The target was the putative 4-hydroxy-4-methyl-2-oxoglutarate aldolase from Pseudomonas fluorescens.

Target sequence: MNHYLTPDLCDAYPELVQVLEPMFSNFGGRDSFGGEIVTIKCFEDNSLVKEQAELKGNGKVLVVDGGGSLRCALLGDMIAEKAAKNGWEGLVIYGCIRDVDVIAQTDLGVQALASHPKKTEKRGLGDLNVPVTFAGVTFHPGQYIYADNNGVIISPSPLKMPE

Starting antibody Fv, with heavy (H:) and light (L:) chains each numbered sequentially: VH: QVQLVQSGAEVKKPGSSVKVSCKASGGTFSNVSFHWVRQAPGQGLEYLGYIYLSNRATNYNEKFKGRVTITADKSTSTAYMELSSLRSEDTAVYYCARSSDYFPVTGMDYWGQGTMVTVSS VL: DVVMTQSPLSLPVTLGQPASISCRSSQSLTLYPGNTELYWFQQRPGQSPRRLIYKASNRDSGVPDRFSGSGSGTDFTLKISRVEAEDVGVYYCMQGMYVIDTFGQGTKLEIK

The predicted pose of the binder on its target:
Amino acid sequence: MNHYLTPDLCDAYPELVQVLEPMFSNFGGRDSFGGEIVTIKCFEDNSLVKEQAELKGNGKVLVVDGGGSLRCALLGDMIAEKAAKNGWEGLVIYGCIRDVDVIAQTDLGVQALASHPKKTEKRGLGDLNVPVTFAGVTFHPGQYIYADNNGVIISPSPLKMPE
Amino acid sequence: QVQLVQSGAEVKKPGSSVKVSCKASGGTFSNVSFHWVRQAPGQGLEYLGYIYLSNRATNYNEKFKGRVTITADKSTSTAYMELSSLRSEDTAVYYCARSSDYFPVTGMDYWGQGTMVTVSS
Amino acid sequence: DVVMTQSPLSLPVTLGQPASISCRSSQSLTLYPGNTELYWFQQRPGQSPRRLIYKASNRDSGVPDRFSGSGSGTDFTLKISRVEAEDVGVYYCMQGMYVIDTFGQGTKLEIK
């Protein structure tokens, strides 16, 4: 299990790191995670979140720009379990999730704005691996993200935990 | 440098099982995957499955599901592949391969020397 | 299952001449531009496989620049600009996008 300390990374790499505005909570069974960014831009439609979770994660983090909608959940327990089984390190969701008691027991990083009990519809809409902007930063596929209980940071290149 | 050293050659009877080890040295033993690939004499490469050490998730090729088990022991930095109910068709060289530590996070960056498993009656 | 199909399966080449190996996947392997989960391996006689190319076009450390990979989506090519004696062996493409990796059949490169 990887252990990232975002304050240490900020101190070690001040010229590389951008810090997200503090609006996310940890919901997953991992409160520390990081990896290469894959992006989704969607609005109240989790079709692409499901599709990506079914692929080999290979240590990546799924960054979901859900437009900040607080009206439905983009992630539930079944998709989270699939993501963990397929080797995703975690998700950072600009939007809501559900099944939070189950997700808290899933070996996966999950940060999101809030919980919401309603699911989305699945209309196959959204954009995969485009730049997305939220929380004061722009995320590009192939950049790196790191998260813990202190917050979330991004970097153009992978970071090594200082000794 | 990451190095992978596999256990020695084995001769097995049909119906038995074999467990091949793959000891890693160098690098970290976390956030990496171990893959198992075999090659029957004169044949191409055939993928068996992997273990991802971040969460110990395993996925197996359906051809071998039910007969193959992939595990890892962090304390000894060793990955294992066990194949049960051996048949003569399982005679092959078995390779382990490991992903890089951090960058890129892709599979099969480093390969073991191979382990010959011969199944004969 | 994702099927990887190589062409040709046997490739006799004169020393110093170029070689080209084709690989086709039954499904797209491109996640986004610049990120394609296609890999090339070389297996010299009697040796373990060695990765040459990762993510379609990136050479591994220590791989000579006469090797290059290209392609996206479903169609990929490995090229050797000038074949040398040590290039003899079998070359495999592999996809790493879907949960179970799959290899092509292999292309045996020989000096004629």

All structures and binding outcomes here were predicted, and none was tested experimentally.

## Round 1: H:Asn55

With glutamine in place of H:Asn55, in CDR-H2, the complex was predicted to form far more readily. The asparagine had hydrogen-bonded to the backbone of target Ala84 and rested against Asp107. Glutamine, one methylene longer, instead lay against target Gly87 and bonded to the Trp88 backbone. H:Tyr52 also gained contacts with target Asn58 and Gly59, and H:Phe103 with target Gly35, so the benefit may have come from a better fit across both loops. This variant became the current lead.

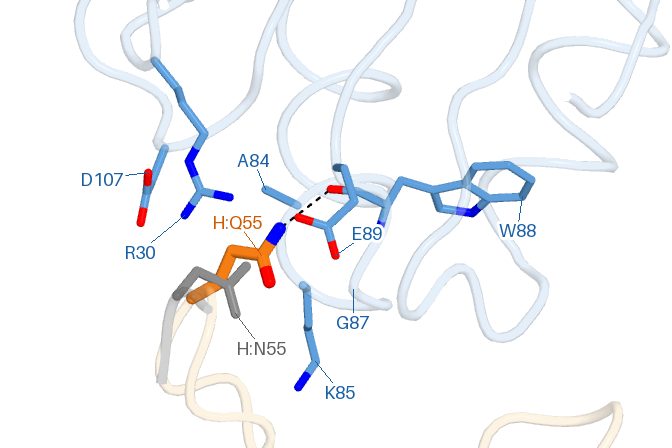
Glutamine (orange) in place of H:Asn55 (gray), with target residues including Ala84, Gly87, Trp88 and Asp107 in blue. Each close-up shows one of several predicted models, with close polar atoms joined by dashes; the discussion ignores those that don't recur across predictions.

## Round 2: H:Ser30, H:Ser54 and H:Pro104

Given tyrosine in place of H:Ser30, arginine in place of H:Ser54 and glycine in place of H:Pro104, the variant was expected to fall far short of the current lead in binding. In CDR-H1, the tyrosine traded a faint contact with target Met1 for packing against Asn2 and Tyr4. In CDR-H3, glycine only grazed target Tyr144, as proline had. In CDR-H2, serine's hydrogen bonds to target Arg30 and Glu89 gave way to a positive charge pressed against Arg30. The pose shifted, and H:Tyr52 lost its bond to target Glu89. Charge repulsion was a plausible cause, but the swaps were not tested separately.

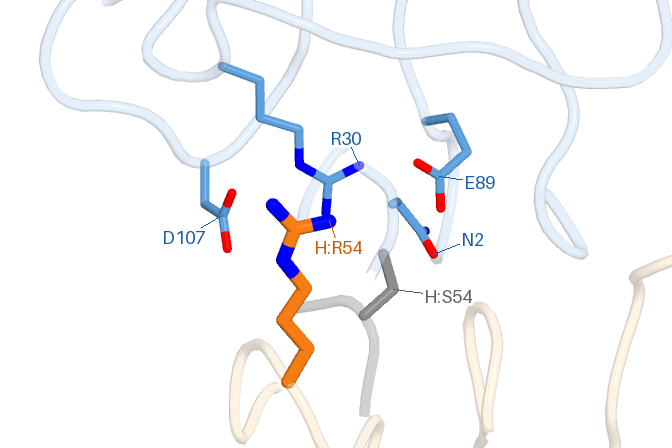
Arginine in place of H:Ser54, with target Asn2, Arg30, Glu89 and Asp107.

## Round 3: L:Asn35

With leucine in place of L:Asn35, in CDR-L1, the modelled interface was far worse than the current lead's. The asparagine had hydrogen-bonded to target Glu36. Leucine, similar in size but nonpolar, found no lasting partner. L:Leu31 also lost its backbone bond to target Asn129, and a salt bridge gained between L:Lys55 and target Glu36 apparently could not compensate.

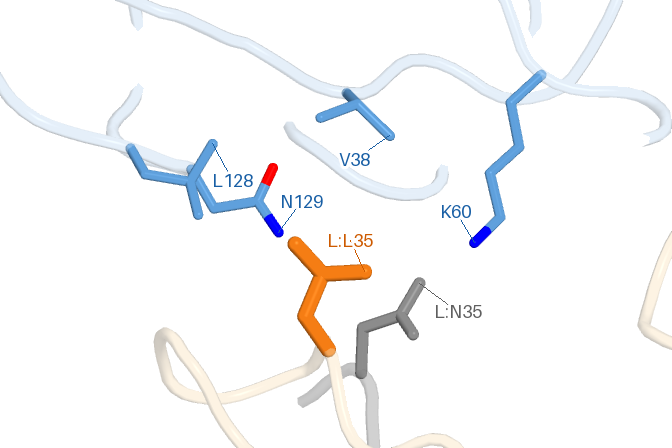
Leucine in place of L:Asn35, with the old binder laid onto the new pose beside target Val38, Lys60, Leu128 and Asn129.

## Round 4: H:Asn59

Predicted affinity dropped sharply with tyrosine in place of H:Asn59. This CDR-H2 asparagine had hydrogen-bonded to target Lys85. The variant could not be placed reliably on the target, so its contacts were unknown. The ring may have been too large for a site that suited a small amide.

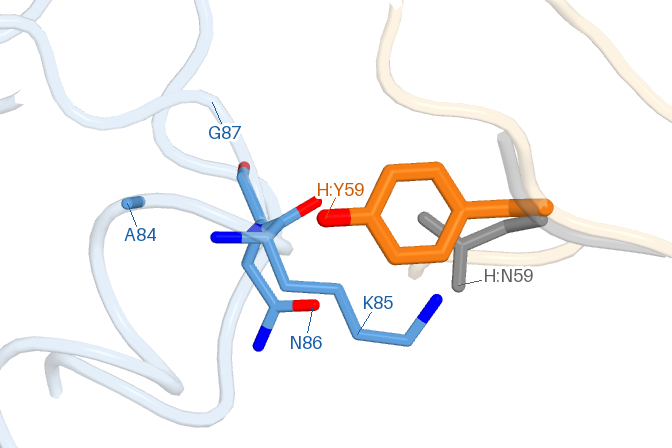
Tyrosine in place of H:Asn59, laid onto the earlier pose beside target Ala84, Lys85, Asn86 and Gly87.

## Round 5: H:Tyr52

Glutamine in place of H:Tyr52, in CDR-H2, seemed highly unfavorable to modelled binding. The tyrosine had lain against target Asn58 and Gly87 while hydrogen-bonding to Glu89 and the Gly59 backbone. No trustworthy pose emerged with glutamine, which can form hydrogen bonds but probably lacked the ring's reach and flat packing surface.

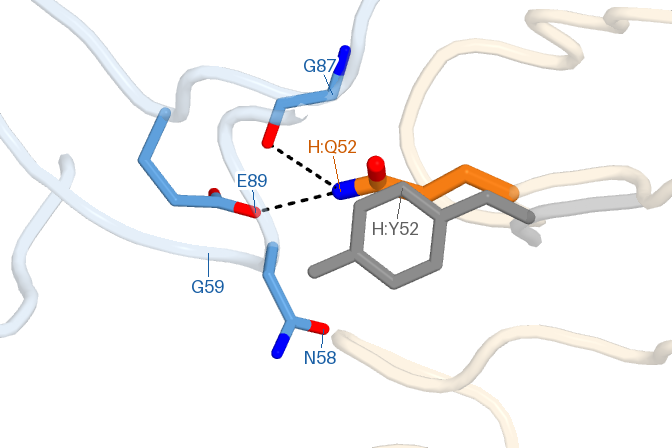
Glutamine in place of H:Tyr52, with target Asn58, Gly59, Gly87 and Glu89.

## Round 6: H:Ser54

For aspartate in place of H:Ser54, the prediction was reduced binding. Serine's hydrogen bonds to target Arg30 and Glu89 disappeared, leaving only glancing contacts with Met1, Asn2, Arg30 and Asp107. Nearby H:Tyr52 and H:Gln55 lost contacts too. An acid might have paired with target Arg30, but the neighboring Glu89 and Asp107 may have repelled it. Together with round 2, this suggested that the mixed-charge patch suited a small, neutral hydroxyl.

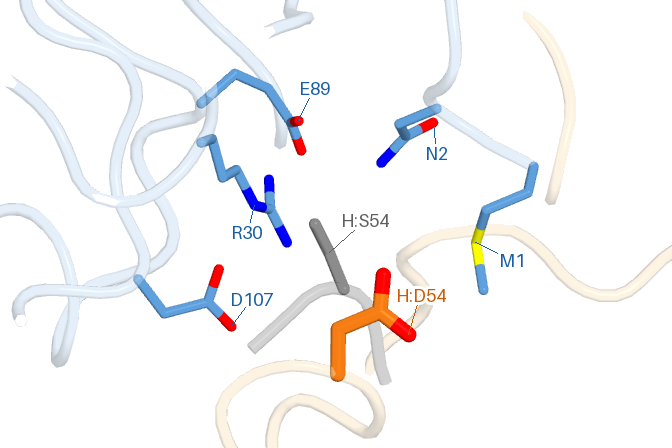
Aspartate in place of H:Ser54, with target Met1, Asn2, Arg30, Glu89 and Asp107.

## Round 7: L:Asp101

With glutamine in place of L:Asp101, in CDR-L3, the complex was predicted to form far less readily. The aspartate had made a salt bridge with target Lys56, and the variant had no dependable pose. Glutamine is polar but uncharged, so the charge pair was probably an anchor, though the added length may also have mattered.

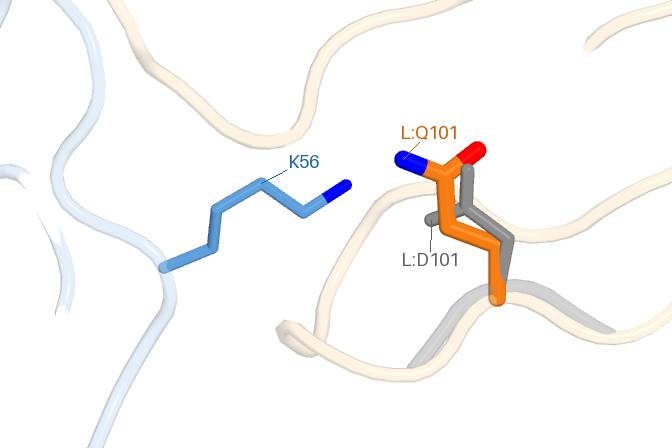
Glutamine in place of L:Asp101, laid onto the earlier pose beside target Lys56.

## Round 8: H:Gln55

Given tyrosine in place of H:Gln55, the variant was expected to bind far more weakly than the current lead. Glutamine had fitted against target Gly87 and bonded to the Trp88 backbone. With tyrosine, the binder's placement became uncertain. A rigid ring perhaps could not approach the target backbone as either amide had.

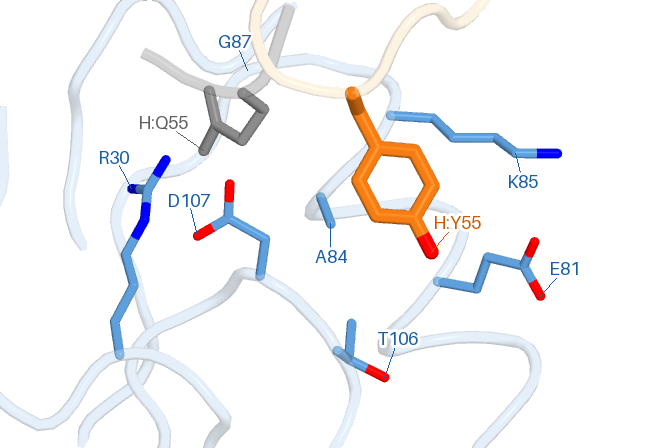
Tyrosine in place of H:Gln55, with target residues including Arg30, Ala84, Gly87 and Asp107.

## Round 9: H:Thr58

The computed interface with tryptophan in place of H:Thr58, in CDR-H2, was far poorer than the current lead's. Threonine's backbone had hydrogen-bonded to target Lys85, which tryptophan merely brushed. H:Tyr52 lost its hold on target Asn58, Gly59 and Glu89, while H:Arg56 paired with target Glu89 but came close to the like-charged Arg30. Because the original bond came from the backbone, the bulky indole probably acted by unseating the loop.

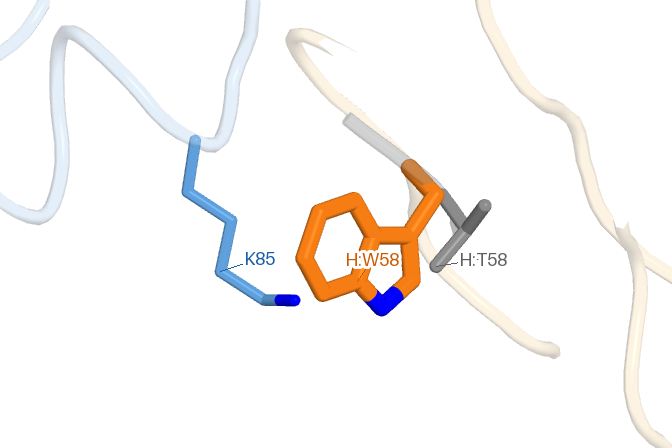
Tryptophan in place of H:Thr58, with target Lys85.

## Round 10: H:Gly107

Predicted affinity rose sharply with glutamine in place of H:Gly107, in CDR-H3. Glycine had made no consistent contact, whereas glutamine hydrogen-bonded to target Lys56, already the partner of L:Asp101. L:Leu31 and L:Tyr32 also settled against target Val38, although H:Val105 lost touch with target Asn58. The new bond, the added packing or both could have explained the gain. This variant became the current lead.

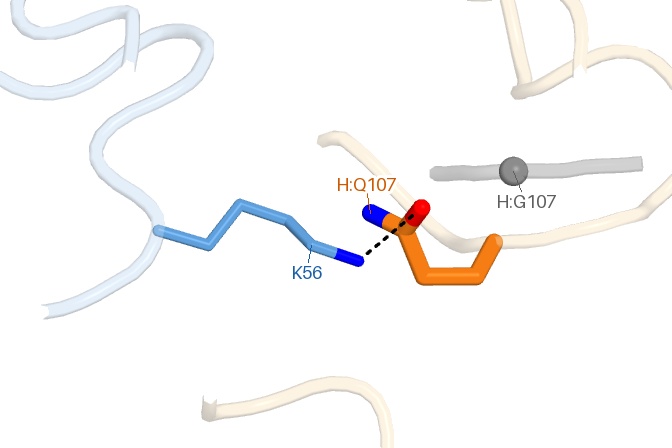
Glutamine in place of H:Gly107, with target Lys56.

## Round 11: L:Met97

Glutamate in place of L:Met97, in CDR-L3, appeared strongly unfavorable to predicted binding. Both residues made the same backbone-to-backbone hydrogen bond with target Lys56, and the acid added no salt bridge. Farther away, contacts rearranged, with H:Tyr52 leaving target Asn58 and H:Phe103 leaving target Gly35. The local contacts did not explain the loss, although a charge near the hydrophobic target Leu55 may have been costly.

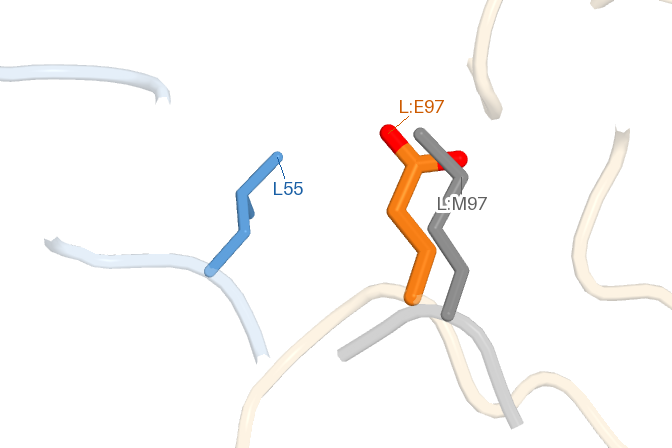
Glutamate in place of L:Met97, with target Leu55.

## Round 12: H:Gln55, H:Tyr102 and L:Met97

For asparagine in place of H:Gln55, aspartate in place of H:Tyr102 and leucine in place of L:Met97, the prediction was enhanced binding. H:Asn55 gave up target Gly87 and Trp88 and returned to Ala84 and Asp107. In CDR-H3, H:Asp102 formed a salt bridge with target Lys160, which tyrosine had only skimmed. L:Leu97 kept the backbone bond to target Lys56 and added hydrophobic contact with Leu55. This round alone could not assign the credit, and all three swaps were carried into the current lead.

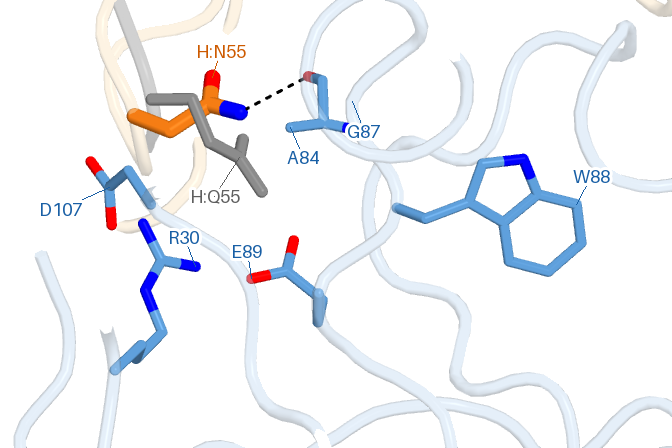
Asparagine in place of H:Gln55, with target residues including Ala84, Gly87, Trp88 and Asp107.

## Round 13: H:Gln107

With glycine in place of H:Gln107, the complex was predicted to form about as readily. In the current lead, glutamine made only marginal contact with target Lys56, so glycine, with no stable contact, apparently gave up little. The large benefit in round 10 thus seemed to depend on the surrounding sequence. The current lead kept glutamine.

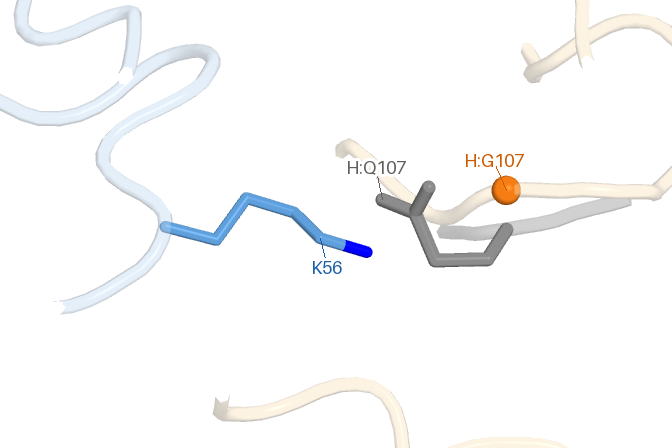
Glycine in place of H:Gln107, with target Lys56.

## Round 14: H:Asp102

Given tyrosine in place of H:Asp102, the variant was expected to roughly equal the current lead in binding. The salt bridge to target Lys160 vanished, and tyrosine made no persistent contact. The bridge therefore seemed dispensable, pointing to L:Leu97, H:Asn55 or their combination as the source of the gain in round 12. The current lead kept aspartate.

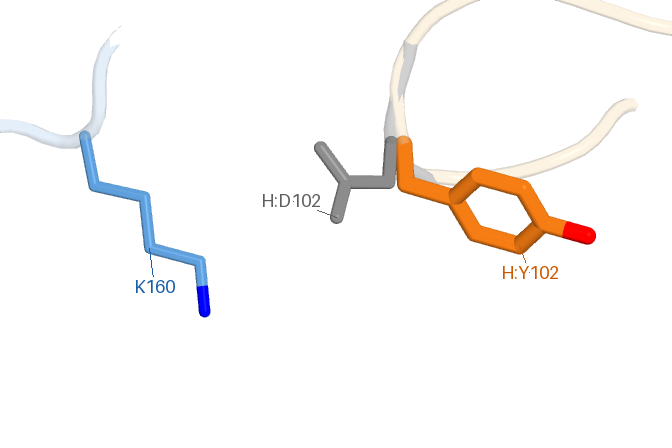
Tyrosine in place of H:Asp102, with target Lys160.

## What the predictions favored

The best design came from round 12, with a confidently modelled interface and far better predicted binding than the start. It carried aspartate in place of H:Tyr102, glutamine in place of H:Gly107 and leucine in place of L:Met97.

Final sequence: VH: QVQLVQSGAEVKKPGSSVKVSCKASGGTFSNVSFHWVRQAPGQGLEYLGYIYLSNRATNYNEKFKGRVTITADKSTSTAYMELSSLRSEDTAVYYCARSSDDFPVTQMDYWGQGTMVTVSS VL: DVVMTQSPLSLPVTLGQPASISCRSSQSLTLYPGNTELYWFQQRPGQSPRRLIYKASNRDSGVPDRFSGSGSGTDFTLKISRVEAEDVGVYYCMQGLYVIDTFGQGTKLEIK

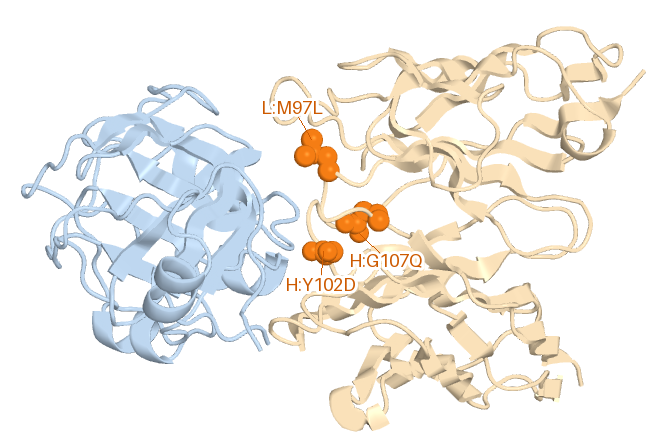
The final complex, with the target in pale blue, the binder in pale orange and side chains that differ from the start as orange spheres.

In CDR-H2, the predictions favored an aromatic hydrogen bonder among compact polar residues: H:Tyr52 against target Asn58, Gly59, Gly87 and Glu89, H:Ser54 at target Arg30 and Glu89, and H:Thr58 and H:Asn59 at target Lys85. Position H:55 suited an amide. Glutamine was far better in the only direct comparison, although the best design held asparagine.

In the light chain, they favored an acid at L:101 for target Lys56, a polar amide at L:35 for target Glu36 and a hydrophobic side chain at L:97 beside target Leu55. L:Tyr32 and H:Phe103 made broad aromatic contacts but were never varied. H:102 and H:107 each tolerated reversion in the final design.

The swaps to avoid, by these predictions, were large rings at H:55, H:58 or H:59, a charge at H:54, an acid at L:97, and those that removed the ring of H:Tyr52, the amide of L:Asn35 or the charge of L:Asp101.